Q: What surface of the target does the binder cover? The target is a bacterial HypC/HybG/HupF family hydrogenase formation chaperone: MCMAIPSQIRSIDGVNATVECFGVSRVVNLMLLPEPAAVGDYVIVQAGGFAMEKLEPADALEALDYFARVLVEP

The starting binder is an antibody Fv: VH: QVQLVQSGSELKKPGASVRISCKASGYTFTDNIMNWVRQAPGQGLEWMGWILVDTGKPTYAQAFTGRFVFSLDTSVNTAYLQINSLEAGDTAVYYCARFDDEGTPAFAYWGQGTLVTVSS VL: QSALTQPPSASGSPGQSVTISCTGTSSDVGGLEYVSWYQQHPGSAPKLIIYEVSKRPSGVPDRFSGSKSGNTASLTVSGLQAEDEADYYCSSVRYGGKFVFGGGTKLTVL

A: Mainly the target's loop from M31 to P34 and its strand from F50 to E53, a largely hydrophobic patch with an acidic edge. Numbering is sequential along each chain. All structures and outcomes here are computed, with each effect inferred by comparing predicted interfaces rather than measured.

Q: Light-chain G96, in CDR-L3, makes a backbone hydrogen bond with target M31. Does G96F affect binding?

A: It seems to: predicted binding improves, making this the current lead. The bond persists, the ring lies against target P34, E35 and P36, and light-chain F99 now meets target L32. The extra packing may help in this setting.

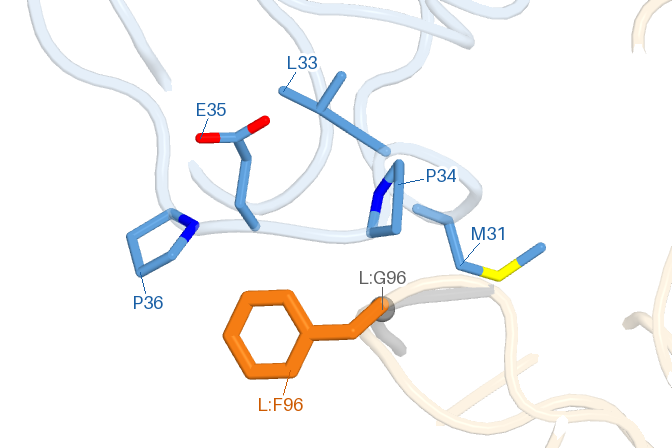
Light-chain G96F beside target M31 and P34 to P36, with the old side chain gray, the new one orange and target residues blue. In every panel, a dashed line is a polar contact in that particular model; the description keeps to bonds found in a majority of the models.

Q: Light-chain Y34, in CDR-L1, hydrogen-bonds to target N29 and rests against M31 and F50. Is Y34H an improvement or a regression?

A: A large predicted regression. The model cannot place the binder reliably, so there are no contacts to interpret. Histidine may be too short and polar to do tyrosine's job.

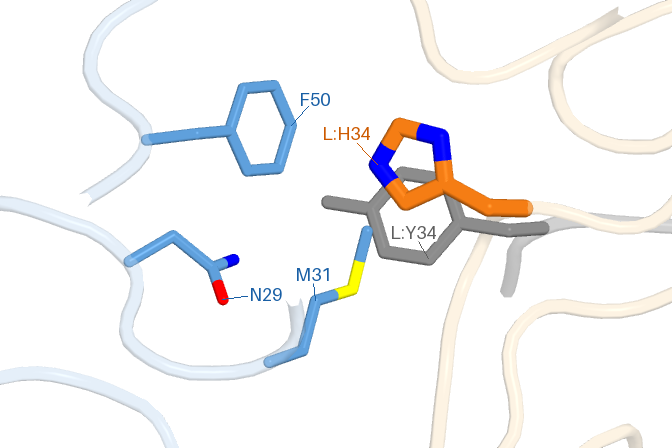
Light-chain Y34H with target N29, M31 and F50.

Q: Light-chain Y34V replaces that same tyrosine: keep or toss?

A: Toss; predicted binding is far worse. Valine retains target M31 but loses N29 and F50, although light-chain V93 picks up target L32. The site probably needs tyrosine's long ring and hydroxyl.

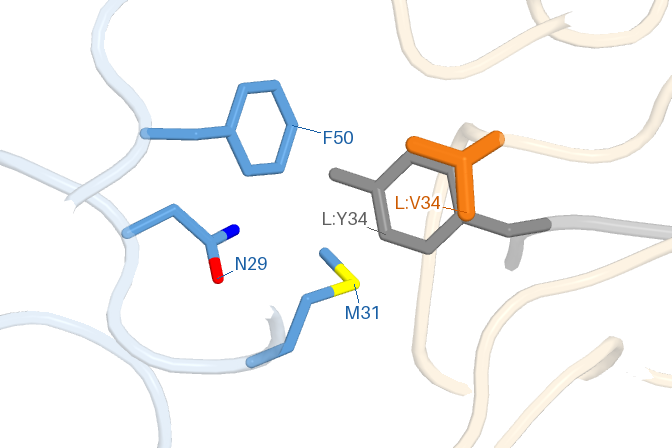
Light-chain Y34V with target N29, M31 and F50.

Q: Next is heavy-chain N32Y/T55R with light-chain R94A. N32 has no stable contact, T55 hydrogen-bonds to target E53, and R94 grazes target M31. Which way does binding move?

A: Upward in the prediction, and all three mutations join the current lead. Heavy-chain R55 forms a salt bridge with target E53, while the other two positions engage no more than before. Charge pairing is a plausible cause, but no mutation can be credited individually.

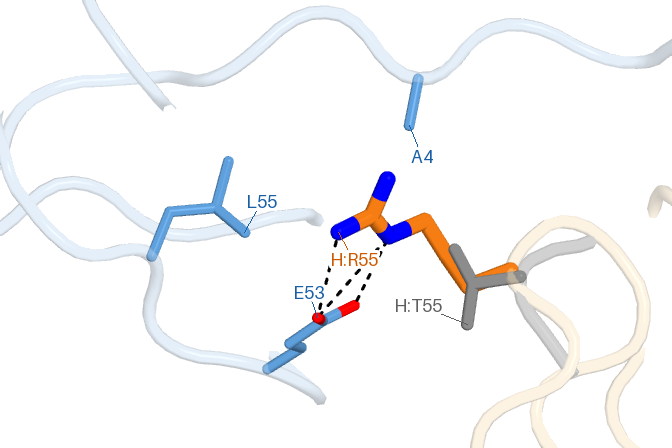
Heavy-chain T55R with target A4, E53 and L55.

Q: Light-chain F96 holds target M31 by its backbone and covers P34 to P36. How does F96Y rate?

A: Most likely neutral for predicted binding. Tyrosine keeps those contacts, though light-chain V93 loses target M31. The hydroxyl apparently adds nothing, and phenylalanine stays.

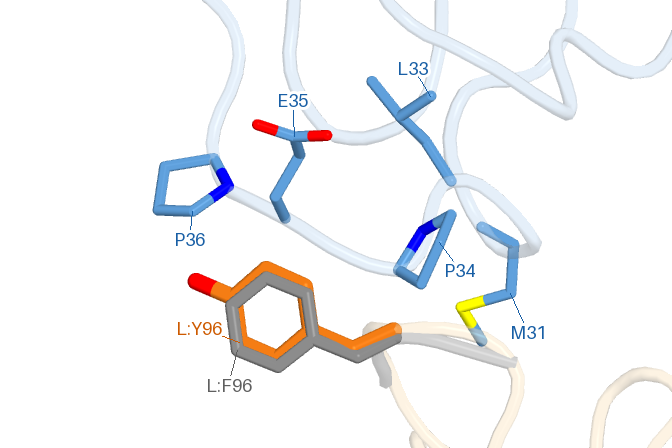
Light-chain F96Y with target M31 and P34 to P36.

Q: Heavy-chain D54, in CDR-H2, touches target C2. Is D54L a gain, a loss or a wash?

A: A predicted gain, carried into the current lead. Leucine settles against target A4, while heavy-chain D31 reaches target M3 and heavy-chain L52 reaches target Q46. The target's greasy N-terminus probably suits leucine better than a carboxylate.

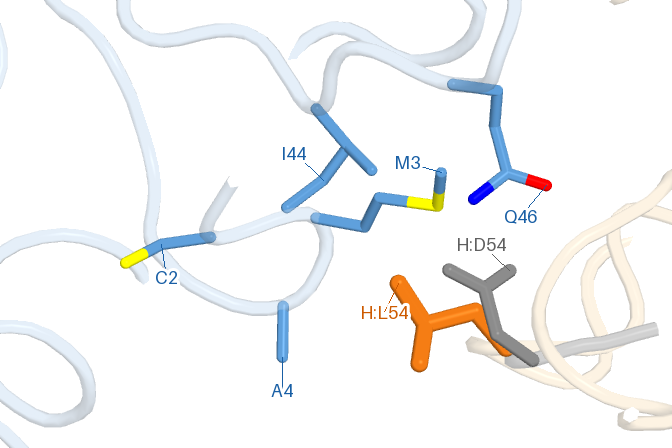
Heavy-chain D54L with target C2, M3, A4 and Q46.

Q: Heavy-chain Y32, in CDR-H1, now rests on target A47. Does Y32D change binding?

A: It seems to: predicted binding weakens. Aspartate finds no lasting partner. Heavy-chain L52 also loses target Q46, heavy-chain F99 loses target L32, and heavy-chain K57 loses its salt bridge to target E53. The ring may help seat the neighboring loops.

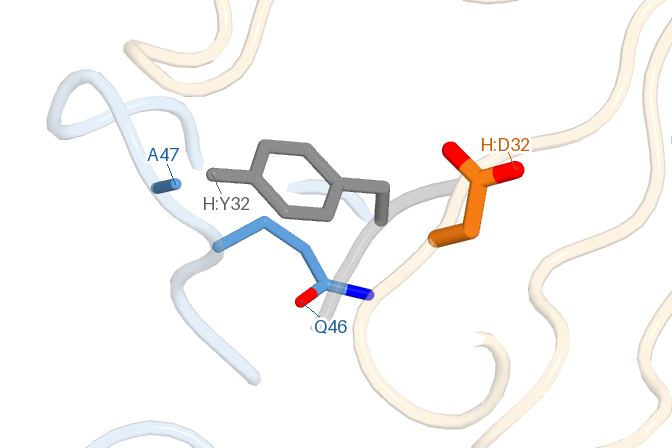
Heavy-chain Y32D with target Q46 and A47.

Q: Heavy-chain L52, in CDR-H2, sits against target Q46, M52 and E53. Is L52S a step forward or back?

A: Back, by the prediction. Serine only brushes target Q46, and is probably too small and polar to cover the methionine.

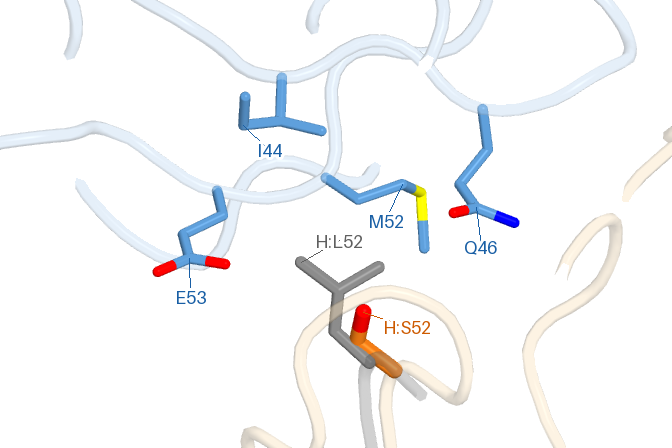
Heavy-chain L52S with target Q46, M52 and E53.

Q: Light-chain Y95, in CDR-L3, leans on target V15 and M31. Keep or toss Y95Q?

A: Either; predicted binding is about the same, so tyrosine stays. Glutamine loses target V15 and only skims M31, suggesting that this packing contributes little.

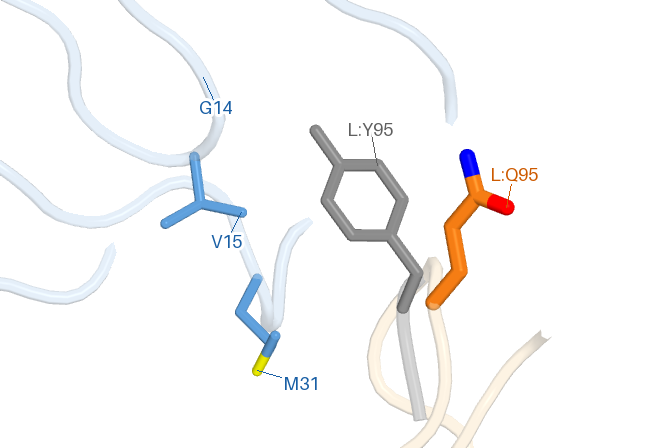
Light-chain Y95Q with target G14, V15 and M31.

Q: Light-chain A94 just grazes target M31. In which direction does A94D move binding?

A: Downward, in the model. Aspartate grazes the same residue, so contacts don't explain it. Negative charge near an acidic target, or an altered loop shape, might be responsible.

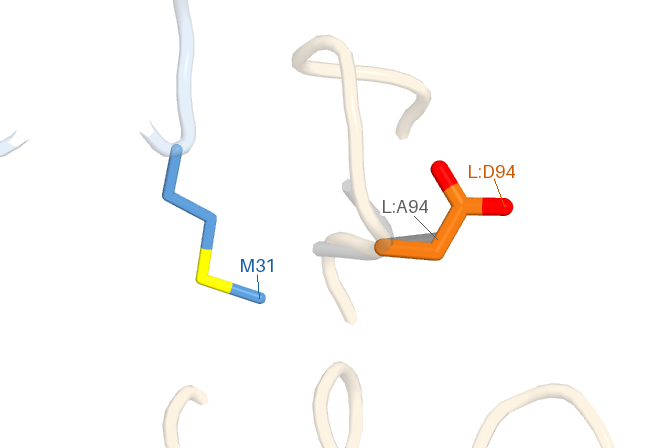
Light-chain A94D with target M31.

Q: Heavy-chain D31 touches target M3, heavy-chain K57 forms a salt bridge with target E53, and light-chain Y95 meets target V15 and M31. Rate heavy-chain D31H/K57N with light-chain Y95Q.

A: Probably neutral for predicted binding, so none is adopted. Histidine keeps target M3, asparagine hydrogen-bonds to E53, and glutamine skims M31. Heavy-chain L54 and R55 gain target M3 and L55 respectively, while heavy-chain Y32 loses target A47. The lysine's charge may be dispensable, though opposing effects could cancel.

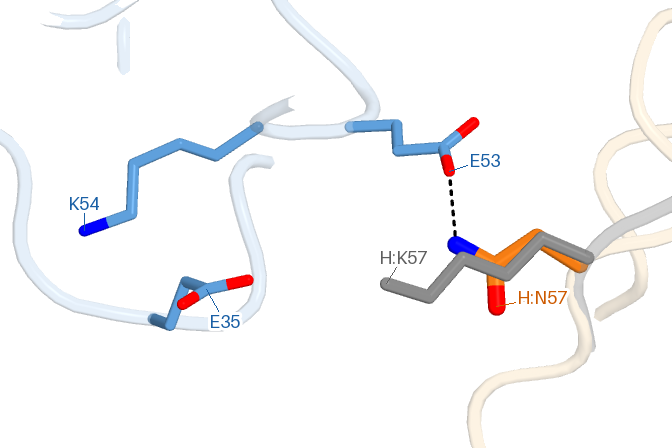
Heavy-chain K57N with target E35, E53 and K54.

Q: What about heavy-chain D31Y, at that contact with target M3: gain, loss or wash?

A: A predicted wash. Tyrosine touches the same methionine, so the position seems permissive. Aspartate remains.

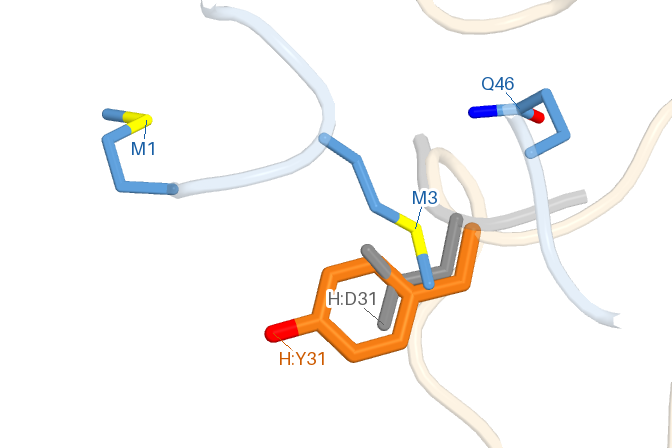
Heavy-chain D31Y with target M1, M3 and Q46.

Q: Heavy-chain Y32 contacts target A47, heavy-chain F99 in CDR-H3 contacts target L32, and light-chain G97 shares a backbone hydrogen bond with target M31. Does heavy-chain Y32M/F99S with light-chain G97D affect binding?

A: It seems to: predicted binding falls sharply, and no trustworthy arrangement emerges. Losing aromatic rings or crowding the glycine site could each hurt, but their effects can't be separated.

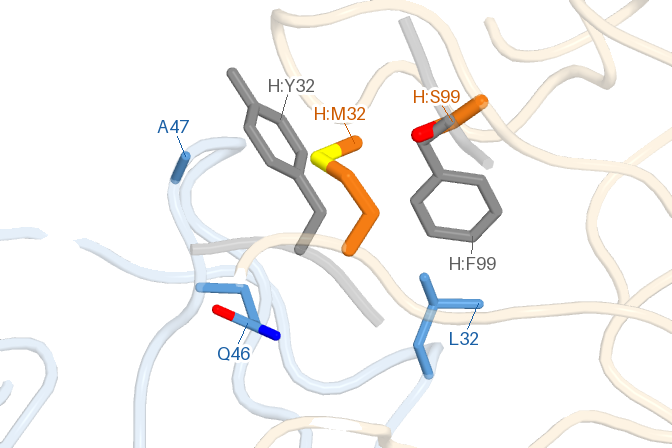
Heavy-chain Y32M/F99S with target L32, Q46 and A47.

Q: Light-chain F96 still contacts target M31 and P34 to P36. In the current lead, is F96Y an improvement or a regression?

A: Neither; it is predicted to perform on par. The contacts persist, and heavy-chain L54 adds target M3. Again the rings look interchangeable.

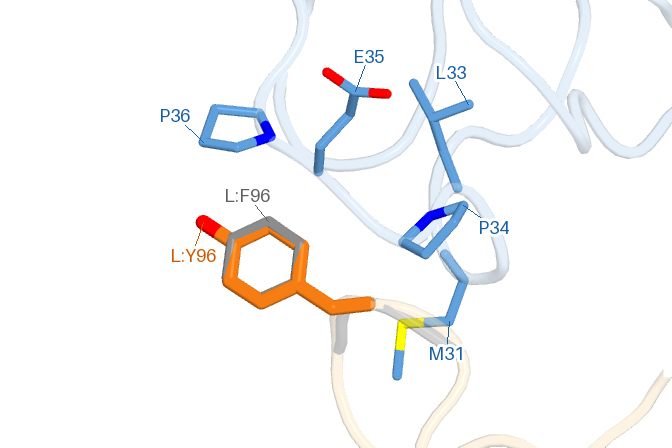
Light-chain F96Y with target M31, L33 and P34 to P36.

Q: Heavy-chain R55 pairs with target E53, heavy-chain G103 skims target A47, G48 and F50, and light-chain G97 bonds to target M31's backbone. Keep or toss heavy-chain R55N/G103Y with light-chain G97F?

A: Toss; modelled binding is far worse. Asparagine hydrogen-bonds to target E53, tyrosine finds no stable contact, and phenylalanine lies on target L32 to P34. Heavy-chain F99 takes over target M52 from heavy-chain L52. Backbone bonds vanish, from light-chain positions 96 and 97 to target M31 and from heavy-chain E102 to target G48. Bulk at either glycine may push the loops out of place.

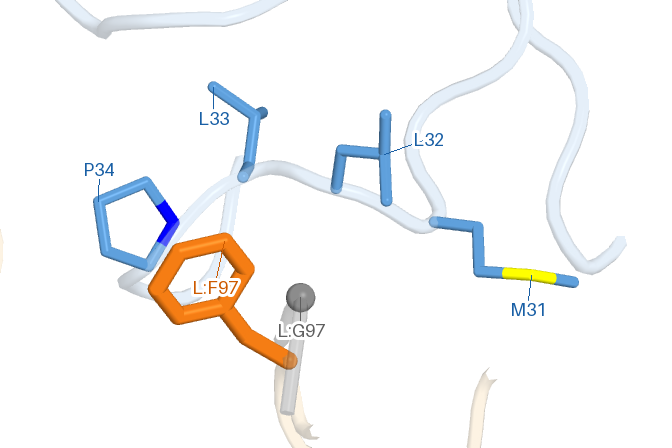
Light-chain G97F with target M31 to P34.

Q: Light-chain F96G removes the ring lying over target P34 to P36. Which way does binding go?

A: No clear change is predicted, and phenylalanine stays. The packing disappears, but the backbone bond to target M31 survives. Despite its earlier benefit, the ring seems dispensable here, perhaps because the later mutations compensate.

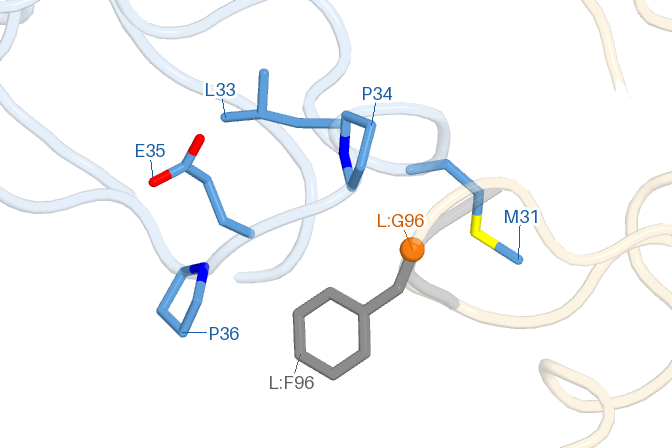
Light-chain F96G with target M31 and P34 to P36.

Q: Heavy-chain K57 pairs with target E53, light-chain F96 and G97 bond to target M31's backbone, and F96 also covers target P34 to P36. Rate heavy-chain K57H with light-chain F96V/G97L.

A: Most likely very harmful to predicted binding. Histidine hydrogen-bonds to target E53, valine makes only glancing contacts, leucine meets target P34, and both backbone bonds to M31 are gone. Heavy-chain T59 loses target P34, while heavy-chain R55 gains target L55. Every design replacing light-chain G97 fares much worse, which casts suspicion on that change, though it never occurs alone.

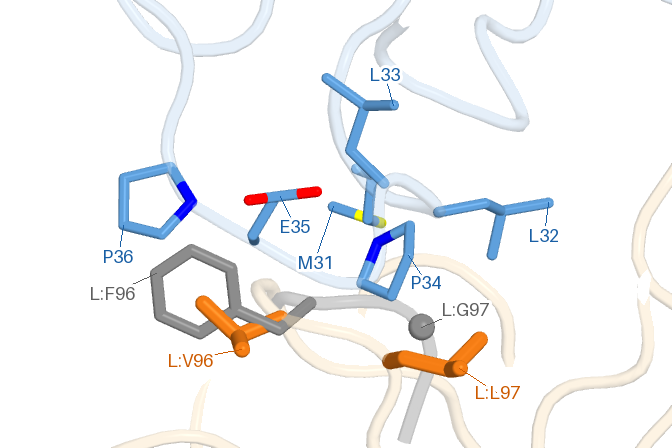
Light-chain F96V/G97L with target M31 to P36.

Q: Which design comes out best overall?

A: The one with heavy-chain N32Y/D54L/T55R and light-chain R94A/G96F. It has a confidently modelled interface and is predicted to bind far better than the start: VH: QVQLVQSGSELKKPGASVRISCKASGYTFTDYIMNWVRQAPGQGLEWMGWILVLRGKPTYAQAFTGRFVFSLDTSVNTAYLQINSLEAGDTAVYYCARFDDEGTPAFAYWGQGTLVTVSS VL: QSALTQPPSASGSPGQSVTISCTGTSSDVGGLEYVSWYQQHPGSAPKLIIYEVSKRPSGVPDRFSGSKSGNTASLTVSGLQAEDEADYYCSSVAYFGKFVFGGGTKLTVL

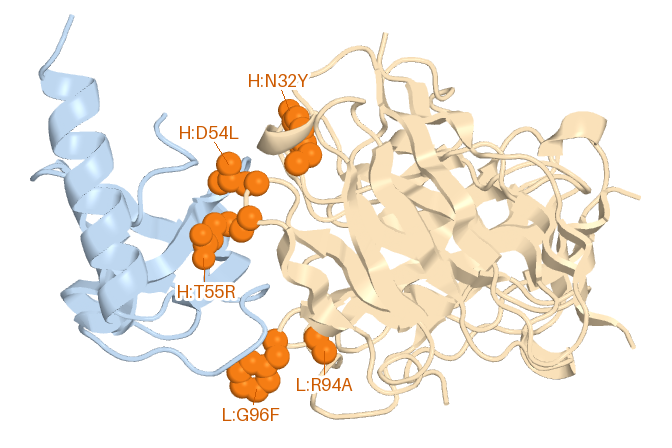
The final complex, with the target pale blue, the binder pale orange and side chains that differ from the start as orange spheres.

Q: What does this target want from a binder?

A: The predictions favor tyrosine at light-chain 34, reaching target N29 and F50, and a CDR-L3 backbone that hydrogen-bonds to target M31, probably best with glycine at light-chain 97. On the heavy chain, they favor leucine at 52 against target M52, leucine at 54 by the target's N-terminus, and tyrosine at 32 against target A47. Arginine at heavy-chain 55 suits target E53, though its own contribution is uncertain. Heavy-chain I33, W50 and P105 cover the hydrophobic center but are untested.

Heavy-chain 31 and light-chain 95 and 96 allow some variety. The predictions argue against shrinking light-chain Y34 or heavy-chain L52, placing aspartate at heavy-chain 32 or 54 or light-chain 94, and, more tentatively, enlarging light-chain G97 or heavy-chain G103.